# Changes to a minibinder against a short-subunit dehydrogenase

Target, a short-subunit dehydrogenase: MKRTEYKTALVTGAASGLGWEFSKILAKNNFNLVLIDINIHKLHEAKKLIERKHTVKVITLVKDLSRPNISEEIFKDINTIDILINNAGFGVFGHFVNTSWKSESKMLDLHIKTTTELTKKALEIMTEQGYGKILNVASMAAFQPGPLMSIYYASKAYILSFSLAIANELKGTGVTVTALCPGQTKTNFQKVVSASSSPNKIKFNMSDAKTVASYGYAALIKGKAIAIPGFLNRFLALLTRFIPRNTVTAIVRKIQEKNRSKIILQK

Starting binder: MLEEIFSDESGKYYKFFKKLYQKFLQFLKENADVDIDDDNLAYYLERFDREYPEDMKEFRKIVKEYLKDN

Predicted structure:
């Protein structure tokens, strides 16, 4: 039986943003979909939109991925898997001593524990199959400490380091893992902030979700271990290695303070 | 992150970064026999750091000045 006739892709955080763009790309490439999101209404809408345009089968799972044993629930009915996109995530902003421990704890459970468990369960299936591809969404945040978003930055560094390590272990197996490190993806609020009339400006970090997802998908299909959309972002990611770490950390603090000011002003 | 330092197109930080970036692109053009990808970019940047020590010294100075001024 040819594997391509029964392709299946699982996407977390599938109902919006980058996860939604991955879901659309996968549908266009004839993957049956398992779409996982916490938002039931957006997830049902996503299923309708995809099934209207494509003949692929779409299964929706409304799940809070920060809950215990959620990876067992997801995989109990999954016997084969060709692609896993670990995209679900969120951030918490503020001085760590003042942030909600409940929110930080959920972020740790989602970004670290559930991402790792979903990866492990998918790899158990994929290595037995002799093929499969996993994309883990990290971030440009993975390359430095992040004052005012300390756990978010640390969790993205975890995802990057973990993904690179297992990508190396999997060489020769037919299974690959790709860490995608996007910069800030354009959102409605960021589109307003970046609406500049300066055509000669060097473009930094501000790619739309469709472009980032297309780049990530191409890297995933090629089996690349790391994907950093945009050459300038790749240059900047590595350039920080030539600055003292305390200096990088102080810079990130000032940038995070400016970003909070921009968010407040736009509301 | 560093992009925020260099976002003011009229400022000295942007002008320096633009020069540094263009030097790096030229260095790649002169020294890379292969297409640059995510796997080999670090190697060429490490070479650039060694082969352009005065530019990299100035880069670190500019970053420190930014922190002092802001």
């Amino acid at each position: 039986m040819k594997r391509t006739e029964y392709k299946t892709a699982l996407v977390t955080g599938a109902a919006s943003g980058l996860g939604w763009e991955f879901s659309k790309i996968l549908a266009k490439n004839n993957f049956n979909l398992v779409l996982i999101d916490i938002n039931i209404h957006k997830l049902h809408e996503a299923k309708k939109l995809i099934e209207r345009k494509h003949t692929v089968k779409v299964i929706t799972l409304v799940k809070d991925l920060s809950r215990p044993n959620i990876s067992e629930e997801i995989f109990k009915d999954i016997n084969t898997i060709d692609i896993l996109i670990n995209n679900a995530g969120f951030g918490v902003f503020g001085h760590f001593v003042n942030t909600s421990w409940k929110s930080e704890s959920k972020m740790l459970d989602l970004h670290i524990k559930t991402t790792t468990e979903l990866t492990k369960k998918a790899l158990e299936i994929m290595t037995e199959q002799g093929y499969g591809k996993i994309l883990n969404v990290a971030s440009m945040a993975a390359f430095q400490p992040g004052p005012l978003m300390s756990i978010y930055y640390a969790s993205k560094a975890y995802i990057l380091s973990f993904s690179l390590a297992i990508a190396n272990e999997l060489k020769g197996t037919g299974v690959t893992v790709t860490a995608l490190c996007p910069g800030q993806t354009k959102t409605n609020f960021q589109k307003v902030v970046s609406a500049s009339s300066s055509p000669n400006k060097i473009k930094f970090n501000m790619s739309d979700a469709k472009t980032v997802a297309s780049y990530g998908y191409a890297a995933l299909i090629k089996g690349k271990a790391i994907a950093i959309p945009g050459f300038l972002n790749r240059f900047l990611a590595l350039l920080t290695r030539f600055i003292p770490r305390n200096t990088v950390t102080a810079i990130v603090r000032k940038i995070q303070e400016k970003n909070r000011s921009k968010i407040i002003l736009q509301k | 992150m560093l992009e925020e330092i260099f976002s003011d197109e009229s400022g000295k930080y942007y002008k320096f970064f633009k020069k540094l970036y263009q030097k790096f692109l030229q260095f790649l053009k002169e020294n890379a026999d292969v297409d640059i990808d995510d796997d080999n970019l670090a190697y060429y940047l490490e070479r650039f750091d060694r082969e352009y020590p005065e530019d990299m010294k100035e880069f670190r100075k500019i970053v420190k000045e930014y922190l002092k001024d802001n």

All structures here were computed, and every effect on binding is a prediction drawn from them, not a measurement.

## E3D/F24M

The first mutant shortened binder E3, which lay against target F204, and removed the ring of binder F24, which met target F231 and F235. Predicted affinity decreased sharply, leaving the starting design as the incumbent. The mutant could not be placed reliably on the target, so its contacts offered no explanation.

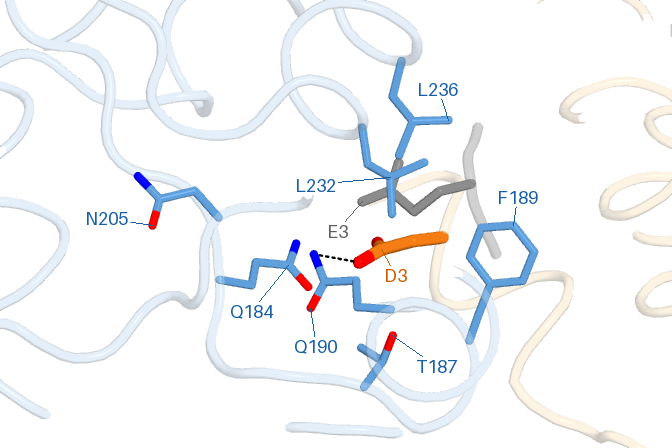
E3D near target N205, L232 and L236, with the old side chain gray, the new one orange and target residues blue. The close-ups each come from a single predicted structure, whose polar contacts are dashed; the text counts only contacts that most of the models share.

## Y21M/D37E

In binder helix 2, Y21 rested on target F231, L232 and F235, while the binder's loop residue D37 grazed target K224. Changing both decreased predicted affinity. M21 kept those partners and added target F204, and E37 formed a salt bridge with K224. Flexible methionine may have suited this aromatic patch less well than a ring.

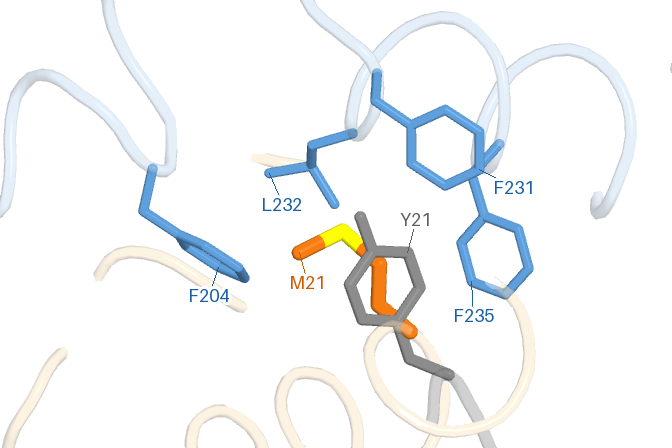
Y21M among target F204, F231, L232 and F235.

## E4D/L67Q

Binder E4 in helix 1 touched target I255 and paired with target K262; L67 in helix 4 covered target T247, A250 and I251. A large decrease in predicted affinity followed these changes. No dependable complex emerged, though polar glutamine was plausibly a poor match for a largely nonpolar patch.

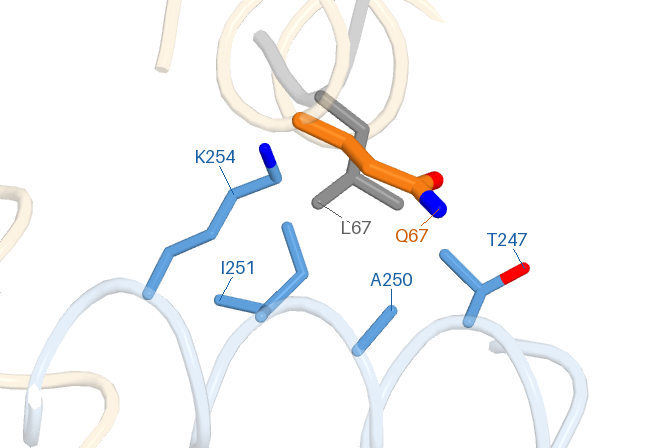
L67Q beside target T247, A250, I251 and K254.

## F6L/E9K

Binder F6 in helix 1 only brushed target F204, and E9 in the following loop leaned on target K201. Predicted affinity was essentially unchanged, and the incumbent stayed. L6 reached target F204 and L236, whereas K9 found no lasting partner, so a gain and a loss may have cancelled.

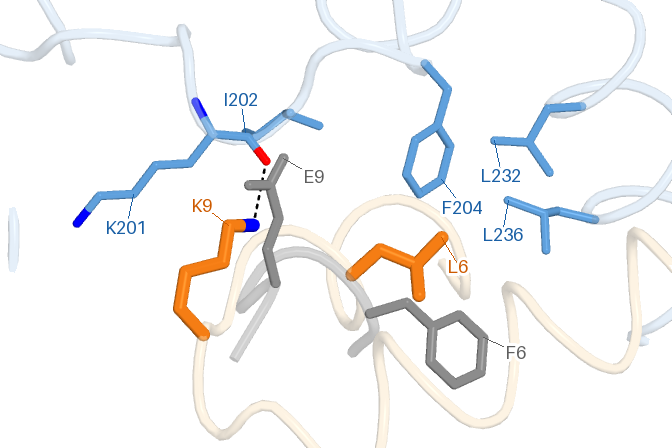
F6L/E9K near target K201, F204 and L236, with the old binder overlaid on the new pose.

## E3Q/I36F

This mutant neutralized binder E3, next to target F204, and enlarged loop residue I36, which scarcely reached target F231. Predicted affinity held steady, and neither change was kept. Q3 met target F204 and L236 and F36 settled against F231, but binder M1 lost target V252 and I255, perhaps offsetting the added packing.

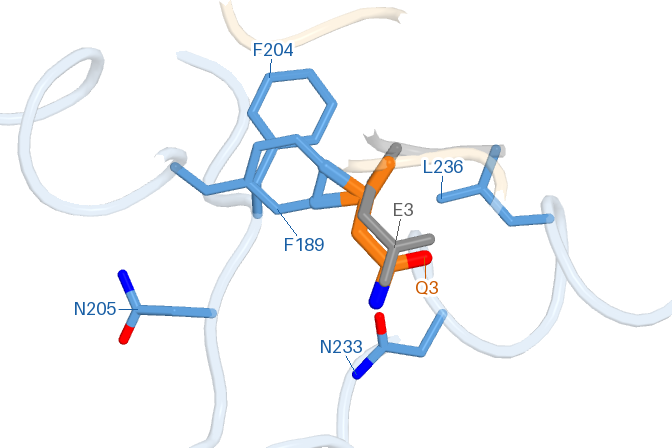
E3Q near target F204, N205 and L236.

## D39E/L41M

Binder loop residue D39 had no consistent partner, while L41 in helix 3 sat against target F231, R234 and L238. Predicted affinity increased, making this mutant the incumbent. E39 hydrogen-bonded to the backbone of target A225, M41 added target F235, and binder D38 gained a hydrogen bond to target Y215. Longer reach probably helped, though neither change was tested alone.

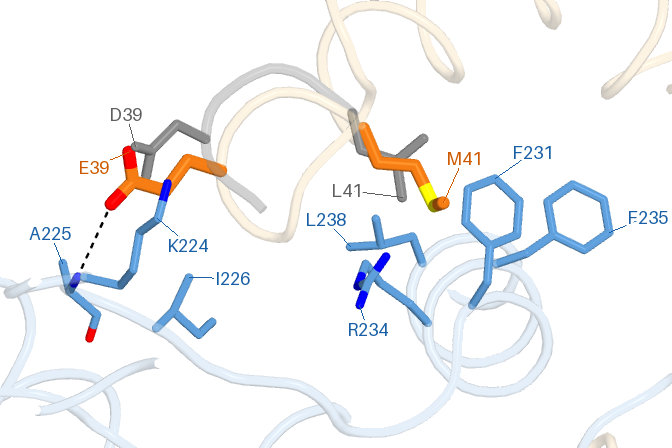
D39E/L41M with target A225, F231, R234, F235 and L238.

## E46P/L67A

Binder E46 in helix 3 paired with target R241 and touched target F242; L67 lay on the patch around target I251. With both replaced, predicted affinity decreased steeply. P46 lost the salt bridge, and A67 packed only against I251, with a backbone hydrogen bond to target K254. Proline may also have strained its helix.

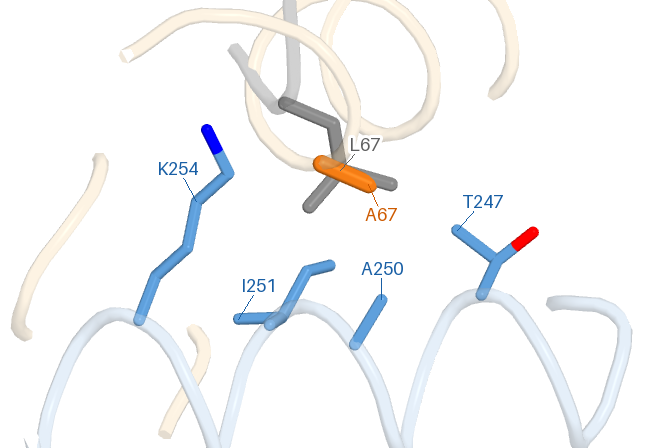
L67A facing target T247, A250, I251 and K254.

## I36A/D37S

In the incumbent's loop, I36 contacted target F231 and D37 formed a salt bridge with target K224. Trimming both left predicted affinity about level, and the incumbent remained. Neither new residue held a target contact, suggesting that these interactions were dispensable.

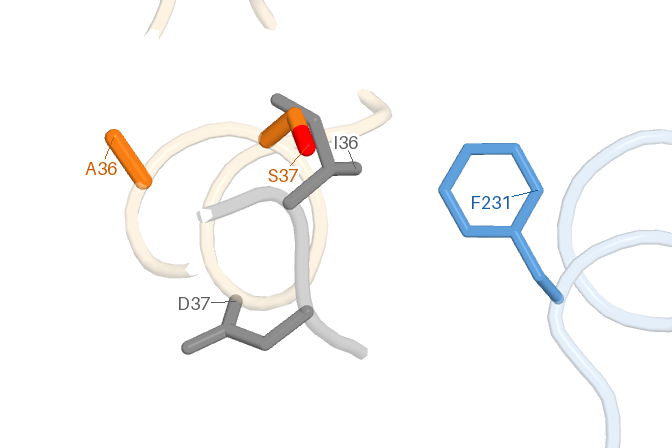
I36A/D37S near target F231, with the old binder overlaid on the new pose.

## L25V/F59I

Binder L25 in helix 2 touched target F231, and F59 in helix 4 met target L239 and I243. The pair of changes greatly decreased predicted affinity. V25 hardly reached F231; I59 kept its partners, but binder L45 lost L239. Both new side chains branch at the beta carbon, which may have suited the helices and their packing poorly.

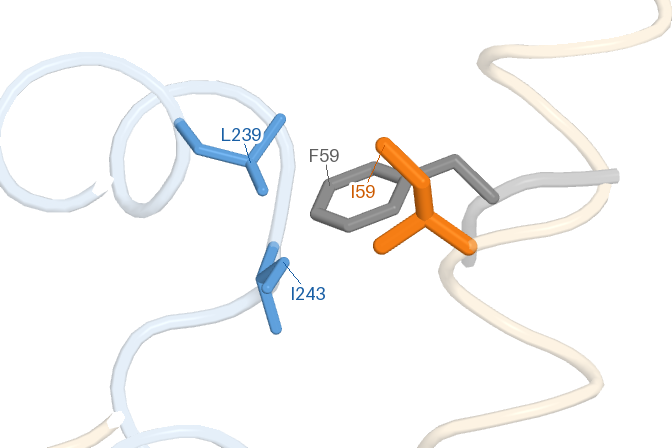
F59I against target L239 and I243.

## I36V/F59L

Binder I36, against target F231, and F59, against target L239 and I243, both became smaller. An increase in predicted affinity made this the new incumbent. Both positions retained their partners, while binder L2 gained target I251 and binder V63 gained target T247. Leucine perhaps let the helices settle better, although V36 could have contributed.

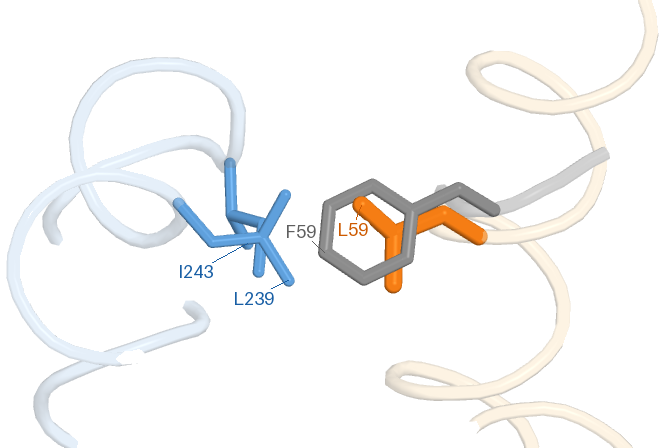
F59L against target L239 and I243.

## Y21W/L45Y

Bulkier residues replaced binder Y21, on target F231, L232 and F235, and L45 of helix 3, amid target F235, L238, L239 and F242. Predicted affinity decreased dramatically. The modelled placement was too uncertain to interpret, so crowding at these hydrophobic sites was only a possible cause.

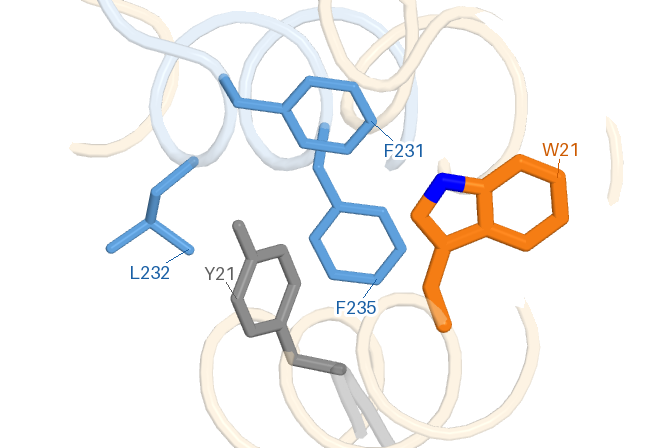
Y21W near target F231, L232 and F235, with the mutant overlaid on the earlier design's pose.

## L20I/D38A

Binder L20 in helix 2 touched target F235. Loop residue D38 formed a salt bridge with target R234 and hydrogen bonds to target Y215 and the I228 backbone. Here predicted affinity decreased. I20 lost its hold on F235, and A38 kept some packing but no polar bonds; either loss could have been responsible.

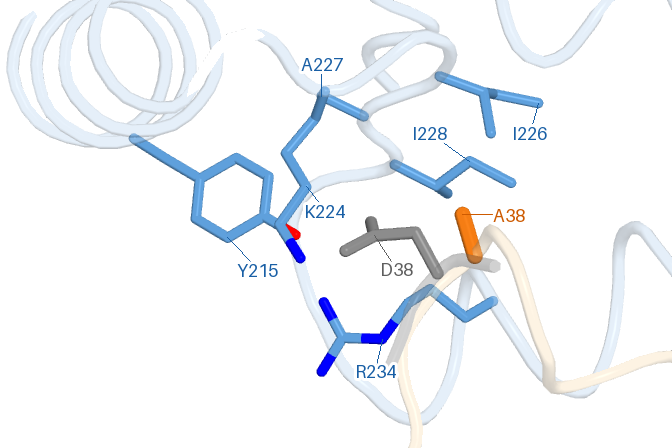
D38A among target Y215, I226, I228 and R234.

## E39K/R60M

Binder E39 and helix 4 residue R60 hydrogen-bonded to the target backbone at A225 and F242, respectively. Replacing them brought a large decrease in predicted affinity. Both bonds vanished, M60 lay against target I243 and P244, and binder D37 and D38 lost contacts. Lysine may have been repelled by nearby target K224, unsettling the loop.

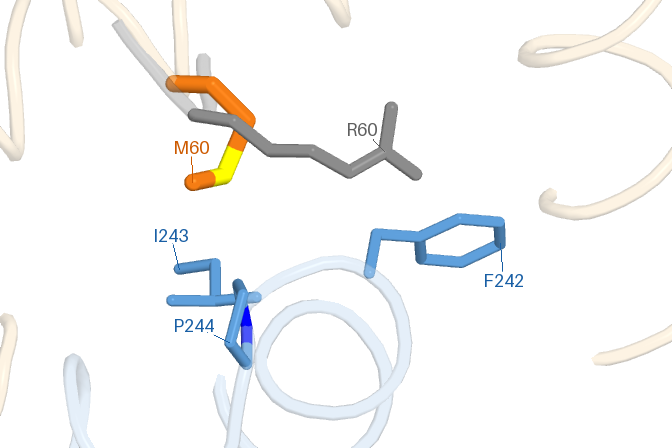
R60M beside target F242, I243 and P244.

## L2I/E46A

Binder L2 in helix 1 contacted target T240 and I251, while E46 engaged target R241 and F242. Predicted affinity decreased for this mutant. I2 kept the same partners, but A46 lost the salt bridge and nearly all contact with F242, making it the likelier cause.

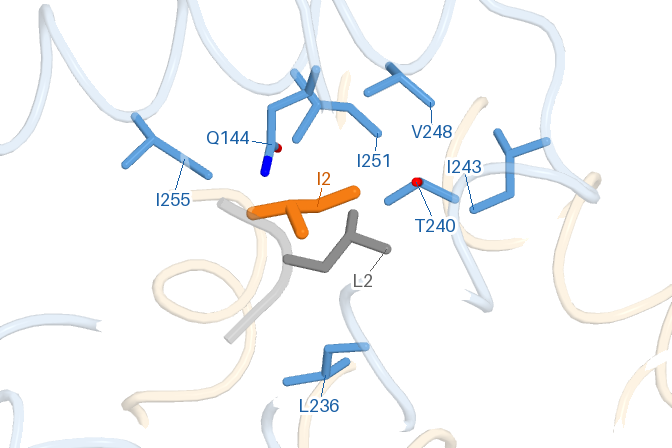
L2I near target L236, T240 and I251.

## L59I/V63A

Along binder helix 4, L59 met target L239 and I243, and V63 met target I243, T247 and I251. These changes decreased predicted affinity substantially. I59 retained its partners, whereas A63 reached only I243. Lost hydrophobic coverage probably mattered, and isoleucine at 59, again accompanying a large decrease, may also have fitted badly.

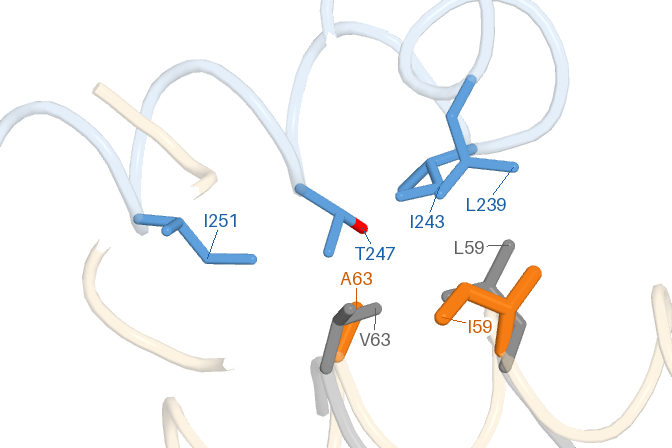
L59I/V63A with target L239, I243, T247 and I251.

## F6Y/A42D

In the incumbent, F6 rested on target F204, and A42 in helix 3 on target L238. Predicted affinity increased, and both changes were kept. Y6 spread across target F204, L232 and L236, while D42 held L238 and added a salt bridge with target R241. Broader packing and charge pairing could each have contributed.

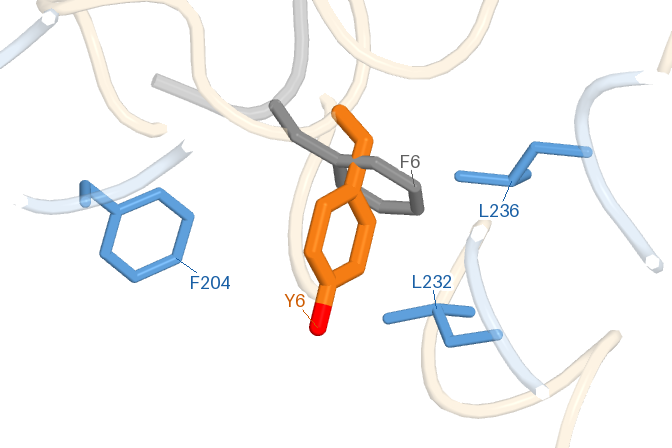
F6Y against target F204, L232 and L236.

## The resulting design

The best design combined F6Y/I36V/D39E/L41M/A42D/F59L, with a large increase in predicted affinity over the start and a confidently modelled interface.

Final binder: MLEEIYSDESGKYYKFFKKLYQKFLQFLKENADVDVDDENMDYYLERFDREYPEDMKELRKIVKEYLKDN

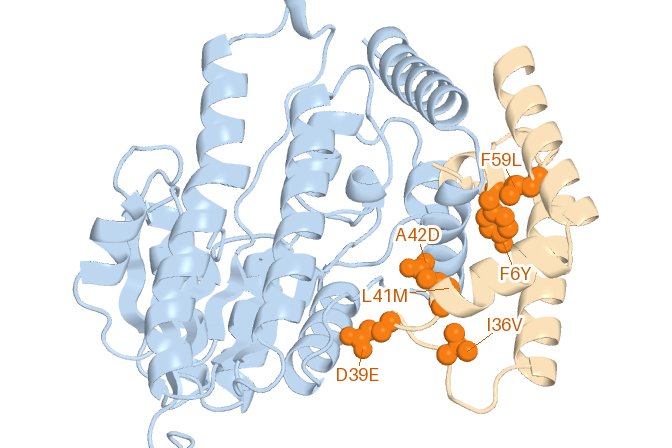
The whole final complex, with the target pale blue, the binder pale orange and side chains that differ from the start as orange spheres.

## What this target wants

The predictions favored hydrophobic coverage of the target from F231 to I251. Binder Y21, F24, L25, M41 and L45 covered the region around target F231 and F235, while binder L59, V63 and L67 extended toward target I251. Rings at 21 and 24, methionine at 41, leucines at 25, 45, 59 and 67, and valine at 63 were preferred, as was tyrosine at 6 beside target F204.

At the edges, the models favored acidic binder residues: 38 for target R234 and nearby backbone, 39 for the target A225 backbone, and 42 and 46 for target R241. Binder R60 supplied a hydrogen bond to the target F242 backbone, while binder positions 36 and 37 appeared tolerant.

The predictions argued against beta-branching at binder 25 and 59, extra bulk at 21 and 45, shrinking 63 or 67, a polar residue at 67, and removing the polar bonds at 38, 39, 46 and 60. Because changes came in pairs, each single-position preference remains an inference.